Changing a minibinder against a Moniliophthora roreri protein

Our target is the ubiquitin-like protease family profile domain-containing protein of Moniliophthora roreri, possibly just one domain of it.

Target sequence: MSTPLRVPLVVFQHDLKGHTTRTEHWCLVALFSRERATVFELIGNSDTYGYVCSDSNNFHSSYPSLRGGVKVGSVPENRVEWLKKVLGTVGIHKYDVRRFDCQFWVLAALNMLGSTKLRGVKGNEIVLDGLNEAAIRFELFEERERWERGDDTFQEREYSS

Starting binder: STEAIDQFMEQFAELSDSGVSLDELKAAAKDAILEIAASGPNGYAEARSLLKQVFEFLLERTDDSDEKDEIFDFAEAVYSEFRQRAEEAKRQ

In silico complex, binder last:
């Protein structure tokens, strides 16, 4: 592996008490190790939605709600600060509960990152794996089943110890 | 995918084009998936592959949120059914 250090870009799902798989929380994550991550997500309700990015040093160990994730691409480690800024430009639509929530924000973010306009920008080195919504949902579905069986989920497989 | 999966998906697309209900499509797919799951040593892997292709096919062809939720629930239910059977079989 002689290439620049690249980290997986991952969609993770969180089990929210009282929610179905369709209504649970998603986040987009640049995953540097099992525990070190930058998290990009929509937080709030339909009237307060806001984009938040945060750094974590205890990602796997401190989030018992994690139910696995699916790799959707990769990003050079030195481009994560740029990614924080670009993801802040993803459109946020309040008061449209049928059409916009945290899961749609993640899908919109991936669509934006994959756009022809962004792919042609000098220094844009985000690589997307080309998964569509159905593929992402099916892989997350399998990740939830792995978690339920007690099998390793994405962060445990990617960064075994 | 196998030749059998490809053949089913061609037939499934024709059935979808004929205008049958989503319930009829789900029933046809479930029957085929469970038949494949029981069909030999690779049955679970092939059933999983077919379920994934059916799921992708159905989601790509609807914009309605309630129908998408139905399709998601369908896929979860079918997958859980043959995964549970596989776990029980290993204990015997």
């Amino acid at each position: 592996m002689s290439t620049p250090l690249r980290v997986p870009l991952v969609v993770f799902q969180h089990d929210l008490k009282g929610h179905t798989t369709r209504t649970e929380h998603w986040c987009l994550v640049a995953l540097f190790s099992r525990e070190r991550a930058t998290v990009f997500e929509l937080i709030g309700n339909s009237d307060t939605y806001g984009y938040v990015c945060s750094d974590s040093n205890n990602f796997h160990s401190s989030y018992p709600s994690l139910r696995g994730g699916v790799k959707v691409g990769s990003v050079p480690e030195n481009r994560v600060e740029w990614l924080k800024k670009v993801l802040g430009t993803v459109g946020i639509h309040k008061y449209d509960v049928r059409r916009f929530d945290c899961q749609f924000w993640v899908l919109a973010a991936l669509n934006m990152l994959g756009s022809t306009k962004l792919r042609g920008v000098k220094g844009n080195e985000i690589v997307l794996d080309g998964l569509n919504e159905a593929a992402i949902r099916f892989e997350l579905f399998e990740e939830r089943e792995r978690w339920e069986r007690g099998d390793d989920t994405f962060q445990e497989r990617e960064y075994s110890s | 995918s196998t030749e059998a999966i490809d053949q089913f998906m061609e037939q499934f697309a024709e059935l979808s084009d004929s205008g049958v209900s989503l319930d009829e499509l789900k029933a046809a797919a479930k029957d085929a998936i469970l038949e494949i799951a029981a069909s030999g040593p690779n049955g679970y892997a092939e059933a999983r592959s077919l379920l994934k292709q059916v799921f992708e096919f159905l989601l790509e062809r609807t914009d309605d949120s309630d129908e998408k939720d139905e399709i998601f629930d369908f896929a979860e239910a079918v997958y859980s059914e043959f995964r549970q059977r596989a776990e029980e079989a290993k204990r015997q």

Every structure and every shift in binding here is a computational prediction, and none has been confirmed by measurement.

1. We begin with K52W. In the binder's third helix, K52 lies against the target's F138 and forms a salt bridge with its E139. Under K52W, predicted binding is far worse. The model finds no reliable placement for the binder, so we have no new contacts to inspect. Tryptophan gives up the charge pair and may also crowd F138. We keep lysine.

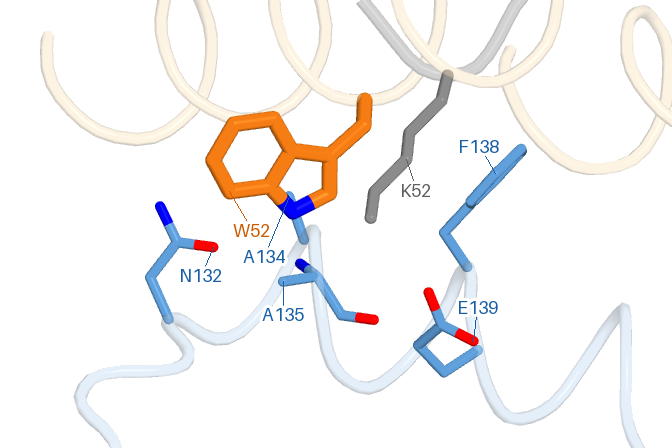
K52W near target N132, A134, A135, F138 and E139, with the old side chain gray, the new one orange and target residues blue. Only one of the repeated predictions is pictured each time, with dashes for its possible hydrogen bonds; the text follows the consensus of the predictions, so the two can differ.

2. Next is F82M, in the binder's fourth helix, where F82 makes no lasting contact with the target. This variant is predicted to perform much like the parent sequence, our best design so far. Methionine stays out of the interface too, which probably explains the result, although binder R83 picks up target E145. F82 stays.

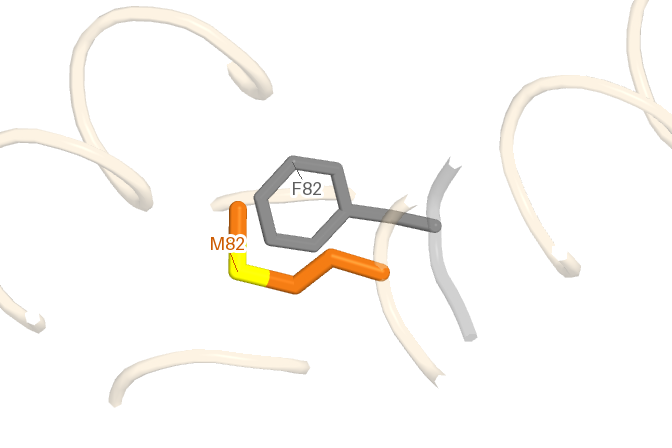
F82M, with no target residue close enough to be drawn.

3. Now take R48E+F55A, both in the third helix. R48 touches target F138 and forms a salt bridge with E142, while F55 rests against target R137 and F138. With this pair, the binder is expected to bind far more loosely. Its position on the target becomes uncertain. We have reversed a charge and removed an aromatic ring together, so we cannot apportion the loss. Both changes are dropped.

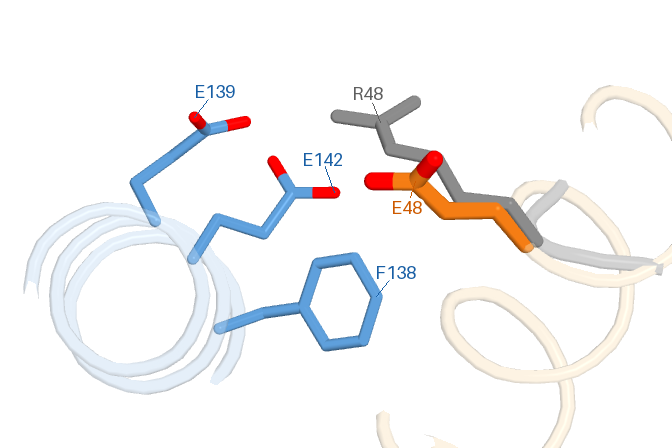
R48E beside target F138, E139 and E142, with the variant laid onto the parent's pose.

4. Consider E56W. Binder E56, also in the third helix, sits against target A134. Under E56W, modelled binding is far worse. No convincing arrangement of the complex emerges. Alanine lets a neighboring helix come close, and there may simply be no room for tryptophan. We keep glutamate.

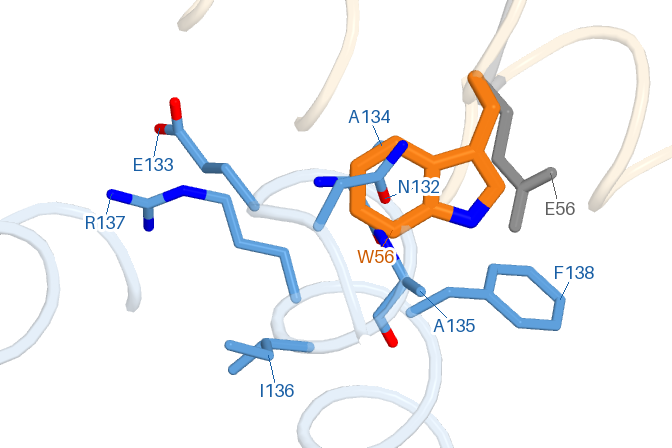
E56W beside the target stretch from N132 to F138, with the variant laid onto the parent's pose.

5. We turn to S65L, in the fourth helix, where the binder's serine only grazes R98 in a target loop. This variant is predicted to outperform the parent sequence. Leucine settles against target R98, R99 and F104. It probably supplies the nonpolar surface that serine lacks, meeting the arginines' hydrocarbon stems and the aromatic ring. We carry S65L forward.

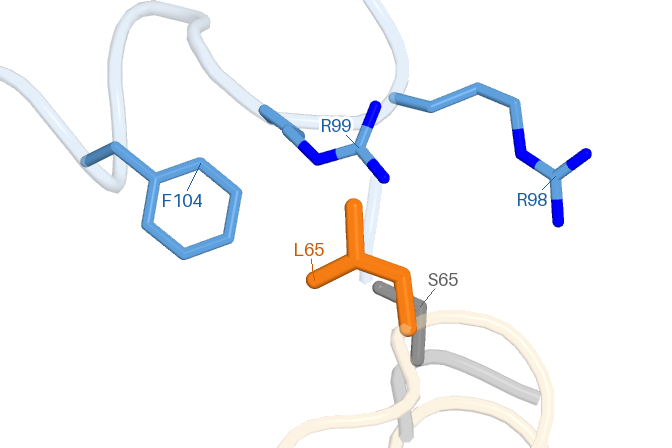
S65L beside target R98, R99 and F104.

6. Farther along that helix comes E76D. Binder E76 hydrogen-bonds to target T21 and leans on F141. With E76D in place, the binder is expected to bind more loosely. Aspartate forms a salt bridge with target R144 but loses both earlier contacts, and binder S80 loses a hydrogen bond to target E145. The new charge pair apparently cannot make up for the shorter reach. We set it aside.

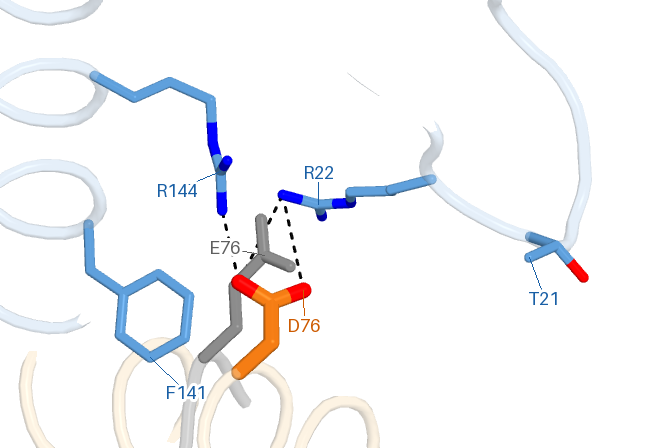
E76D among target T21, R22, F141 and R144.

7. Back in the third helix, we try F55N+E56F. In the current parent sequence, F55 touches target A134, R137, F138 and F141, while E56 touches A134 and hydrogen-bonds to N132. Under these changes, predicted binding is far worse. The binder has no dependable pose. Losing the ring at 55, adding bulk at 56, or both could be responsible. Neither change is kept.

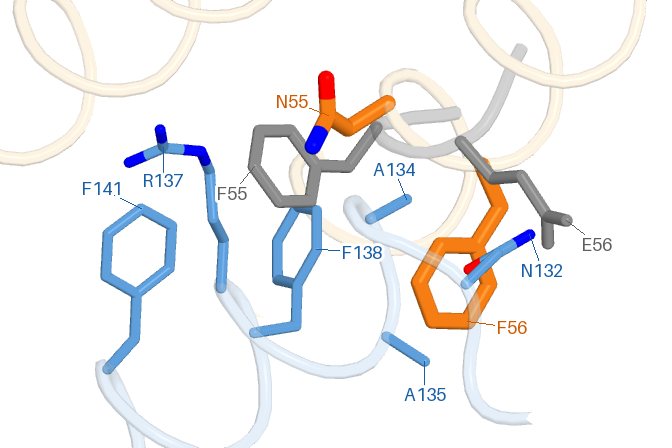
F55N+E56F near target N132, A134, A135, R137, F138 and F141.

8. E76G removes the binder side chain that reaches target T21 and F141. In the prediction, this variant underperforms the parent sequence. Glycine hardly brushes F141 and makes no bond to T21. As with aspartate, length seems to matter, and glycine may also loosen the helix. We discard it.

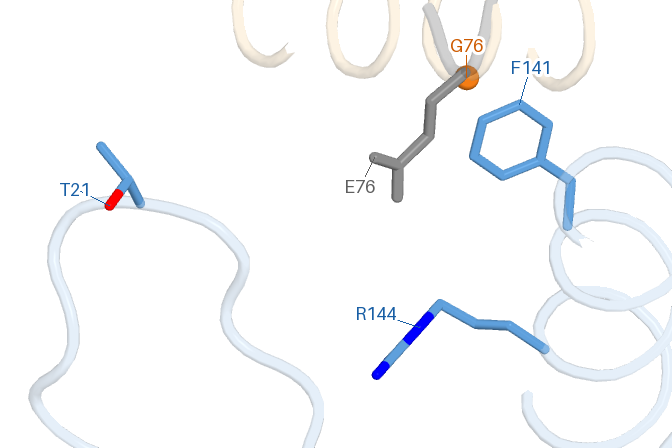
E76G near target T21, F141 and R144.

9. E76K reverses the charge of that same glutamate, the binder's link to target T21 and F141. With lysine, the binder is expected to bind more tightly. The T21 hydrogen bond disappears, so it seems dispensable, while the F141 contact survives. Among other shifts, binder F72 trades target R22 for F141, and binder L65 gains a backbone hydrogen bond with target R98. A long, flexible chain probably suits F141, though the contacts do not settle why lysine beats glutamate. E76K joins the parent sequence.

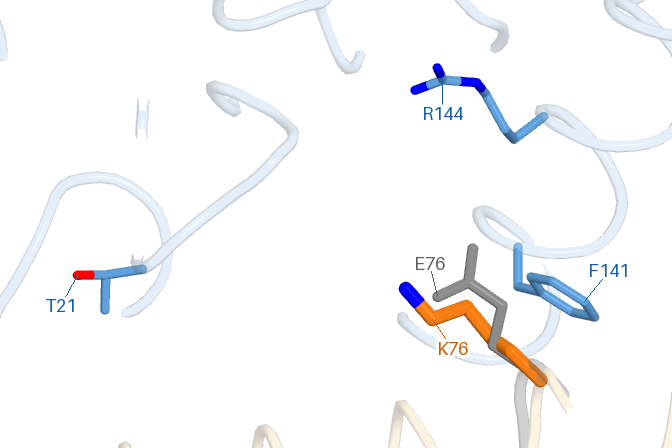
E76K near target T21, F141 and R144.

10. Now we have E60Q+K76F. Binder E60, in the third helix, just skims target N132, and K76 lies on target F141. Under this pair, computed binding is worse. Glutamine holds no steady contact, while phenylalanine still meets F141. Touching that ring is apparently not enough, and lysine's charge or flexibility may matter, but we cannot separate the two changes. Both are dropped.

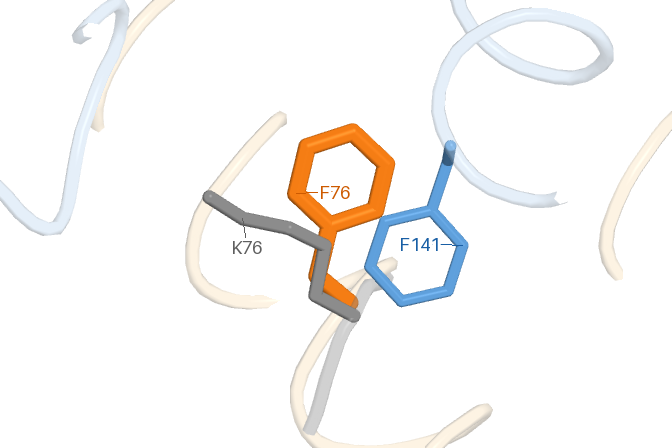
K76F beside target F141.

11. Next comes A37G+L59Y. A37, in the binder's second helix, has no regular contact with the target, and L59, in the third, touches target A134. This variant is predicted to outperform the parent sequence by a wide margin. G37 remains out of contact. Y59 lies against target E133, A134 and R137, and hydrogen-bonds to E133 and R137. Binder K52 and E56 also gain target A135, while a few contacts elsewhere lapse. Tyrosine's ring and hydroxyl offer a plausible explanation, but neither change is tested alone. We carry both forward.

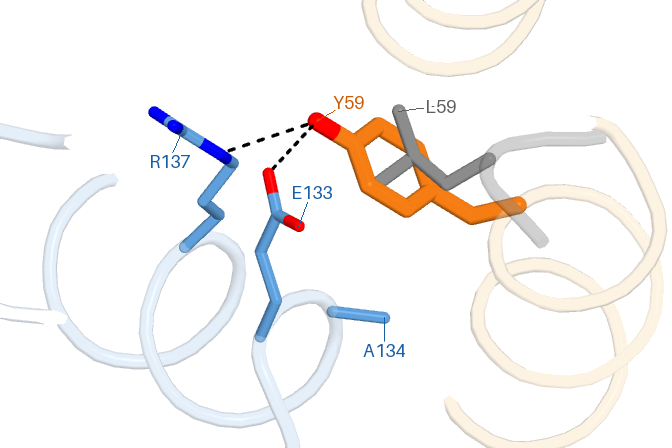
L59Y beside target E133, A134 and R137.

12. Consider E60F. Binder E60 now touches target N132 and A134, hydrogen-bonds to the A134 backbone, and sits near the like-charged E133. With phenylalanine, the binder is expected to bind about as before. The ring keeps the N132 and A134 contacts. The hydrogen bond and the charge repulsion both vanish, perhaps offsetting each other. We keep E60.

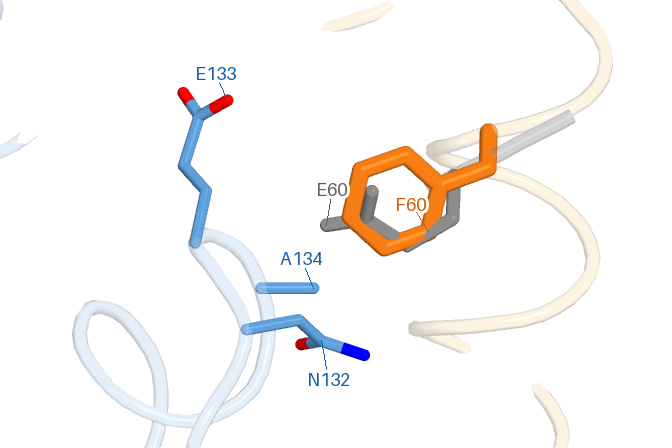
E60F beside target N132, E133 and A134.

13. E60L puts a branched nonpolar chain in place of that glutamate, next to target N132, E133 and A134. Under E60L, predicted binding is essentially unaffected. Leucine also touches N132 and A134, suggesting that an aromatic ring offers nothing special here. The parent sequence stands.

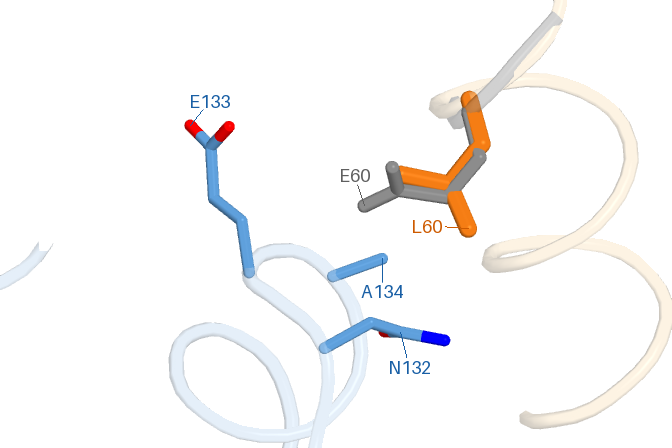
E60L beside target N132, E133 and A134.

14. E60S swaps the same glutamate, with its hold on target N132 and A134, for a small polar residue. The variant is computed to perform like the parent sequence. Serine makes only glancing contact with either residue. With three such different replacements tolerated, position 60 probably contributes little overall. E60 stays.

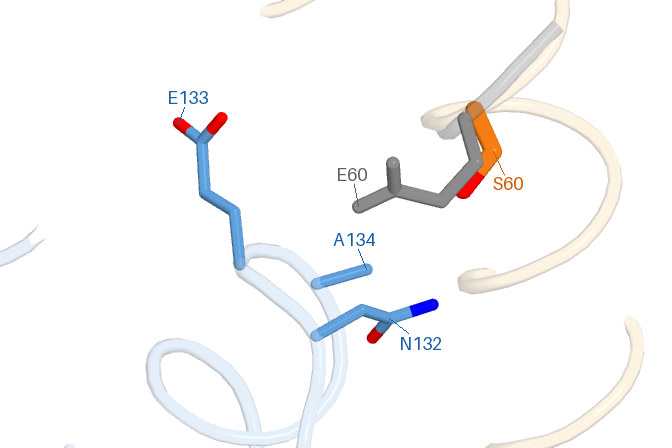
E60S beside target N132, E133 and A134.

15. We return to the binder's position 56 with E56Q. The glutamate currently rests on target A134 and A135. With glutamine, the binder is expected to bind much as before. Both contacts persist. Set beside the tryptophan result, this suggests that size matters more than charge here. We retain E56.

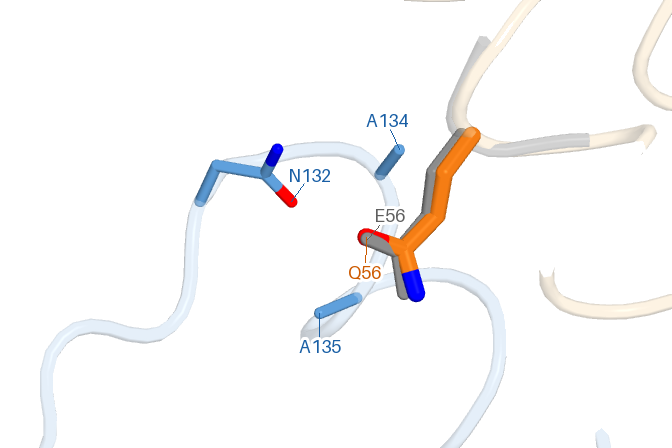
E56Q near target N132, A134 and A135.

16. Y79F removes a hydroxyl from the binder's fourth helix. Y79 touches target F138, F141 and E142, and hydrogen-bonds to E142. Under Y79F, modelled binding is about the same. Phenylalanine keeps the F141 and E142 contacts but loses F138 and the hydrogen bond, so the hydroxyl seems to add little. Y79 stays.

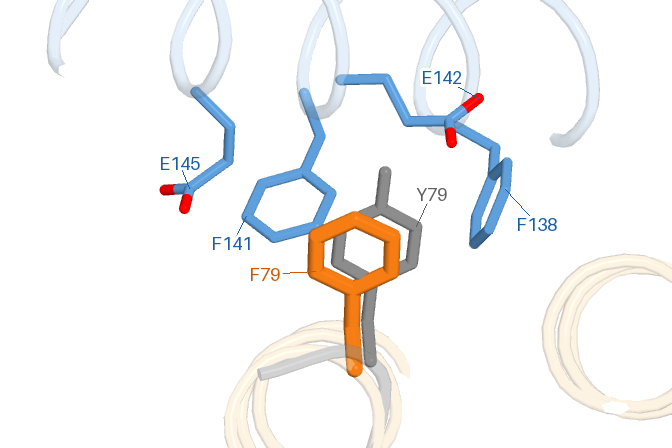
Y79F among target F138, F141, E142 and E145.

17. Here is R48E by itself. Binder R48 now touches target F138 and forms salt bridges with E139 and E142. The variant is predicted to perform like the parent sequence. E48 faces the like-charged E142, but binder K52 gains a salt bridge to that residue, which may compensate. This points toward F55A as the costly change in variant 3, although the parent sequence has changed since then. We keep R48.

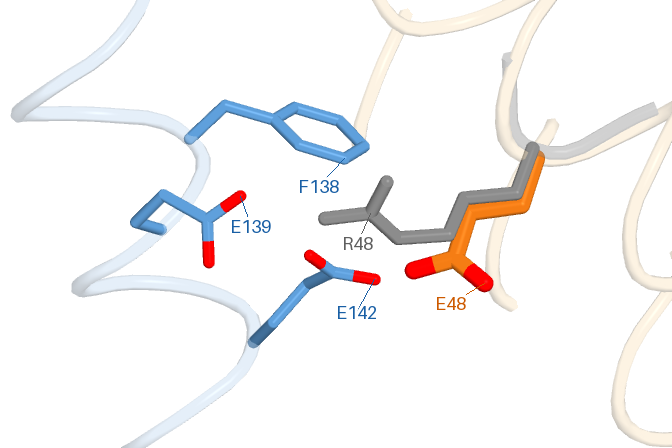
R48E beside target F138, E139 and E142.

The best design overall is variant 11, which carries A37G+L59Y+S65L+E76K and is predicted to bind far better than the starting binder.

Final binder: STEAIDQFMEQFAELSDSGVSLDELKAAAKDAILEIGASGPNGYAEARSLLKQVFEFLYERTDDLDEKDEIFDFAKAVYSEFRQRAEEAKRQ

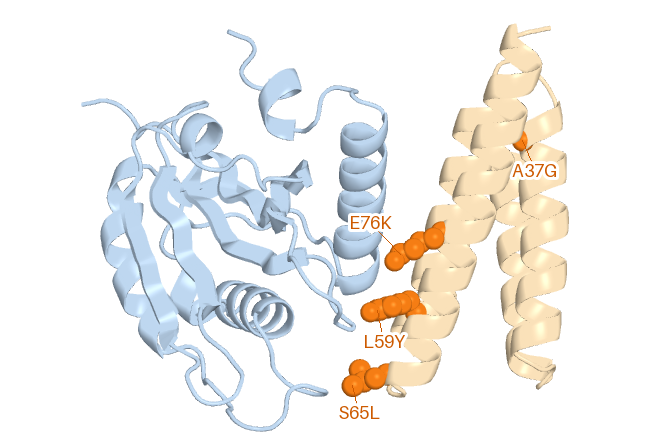
The whole final complex, with the target pale blue, the binder pale orange and side chains that differ from the start shown as orange spheres.

So what does this target want? The predictions favor a binder whose third and fourth helices cover the target helix running from E133 to R149. Binder L51, K52 and F55 gather around target F138, while F72, K76 and Y79 cover F141, although L51 and F72 are never varied. The favored side chains are lysine at 52, opposite target E139, phenylalanine at 55, and long, flexible lysine at 76. Leucine suits 65, against the target's R98 loop. Tyrosine at 59 reaches target E133 and R137, though its predicted benefit is seen only together with G37.

Binder positions 48, 60 and 82 look permissive, 56 accepts glutamine, and 79 manages without its hydroxyl. The predictions argue against tryptophan at 52 or 56 and against short residues at 76. Less directly, from paired changes, they also discourage phenylalanine at 56 or 76 and giving up the aromatic ring at 55.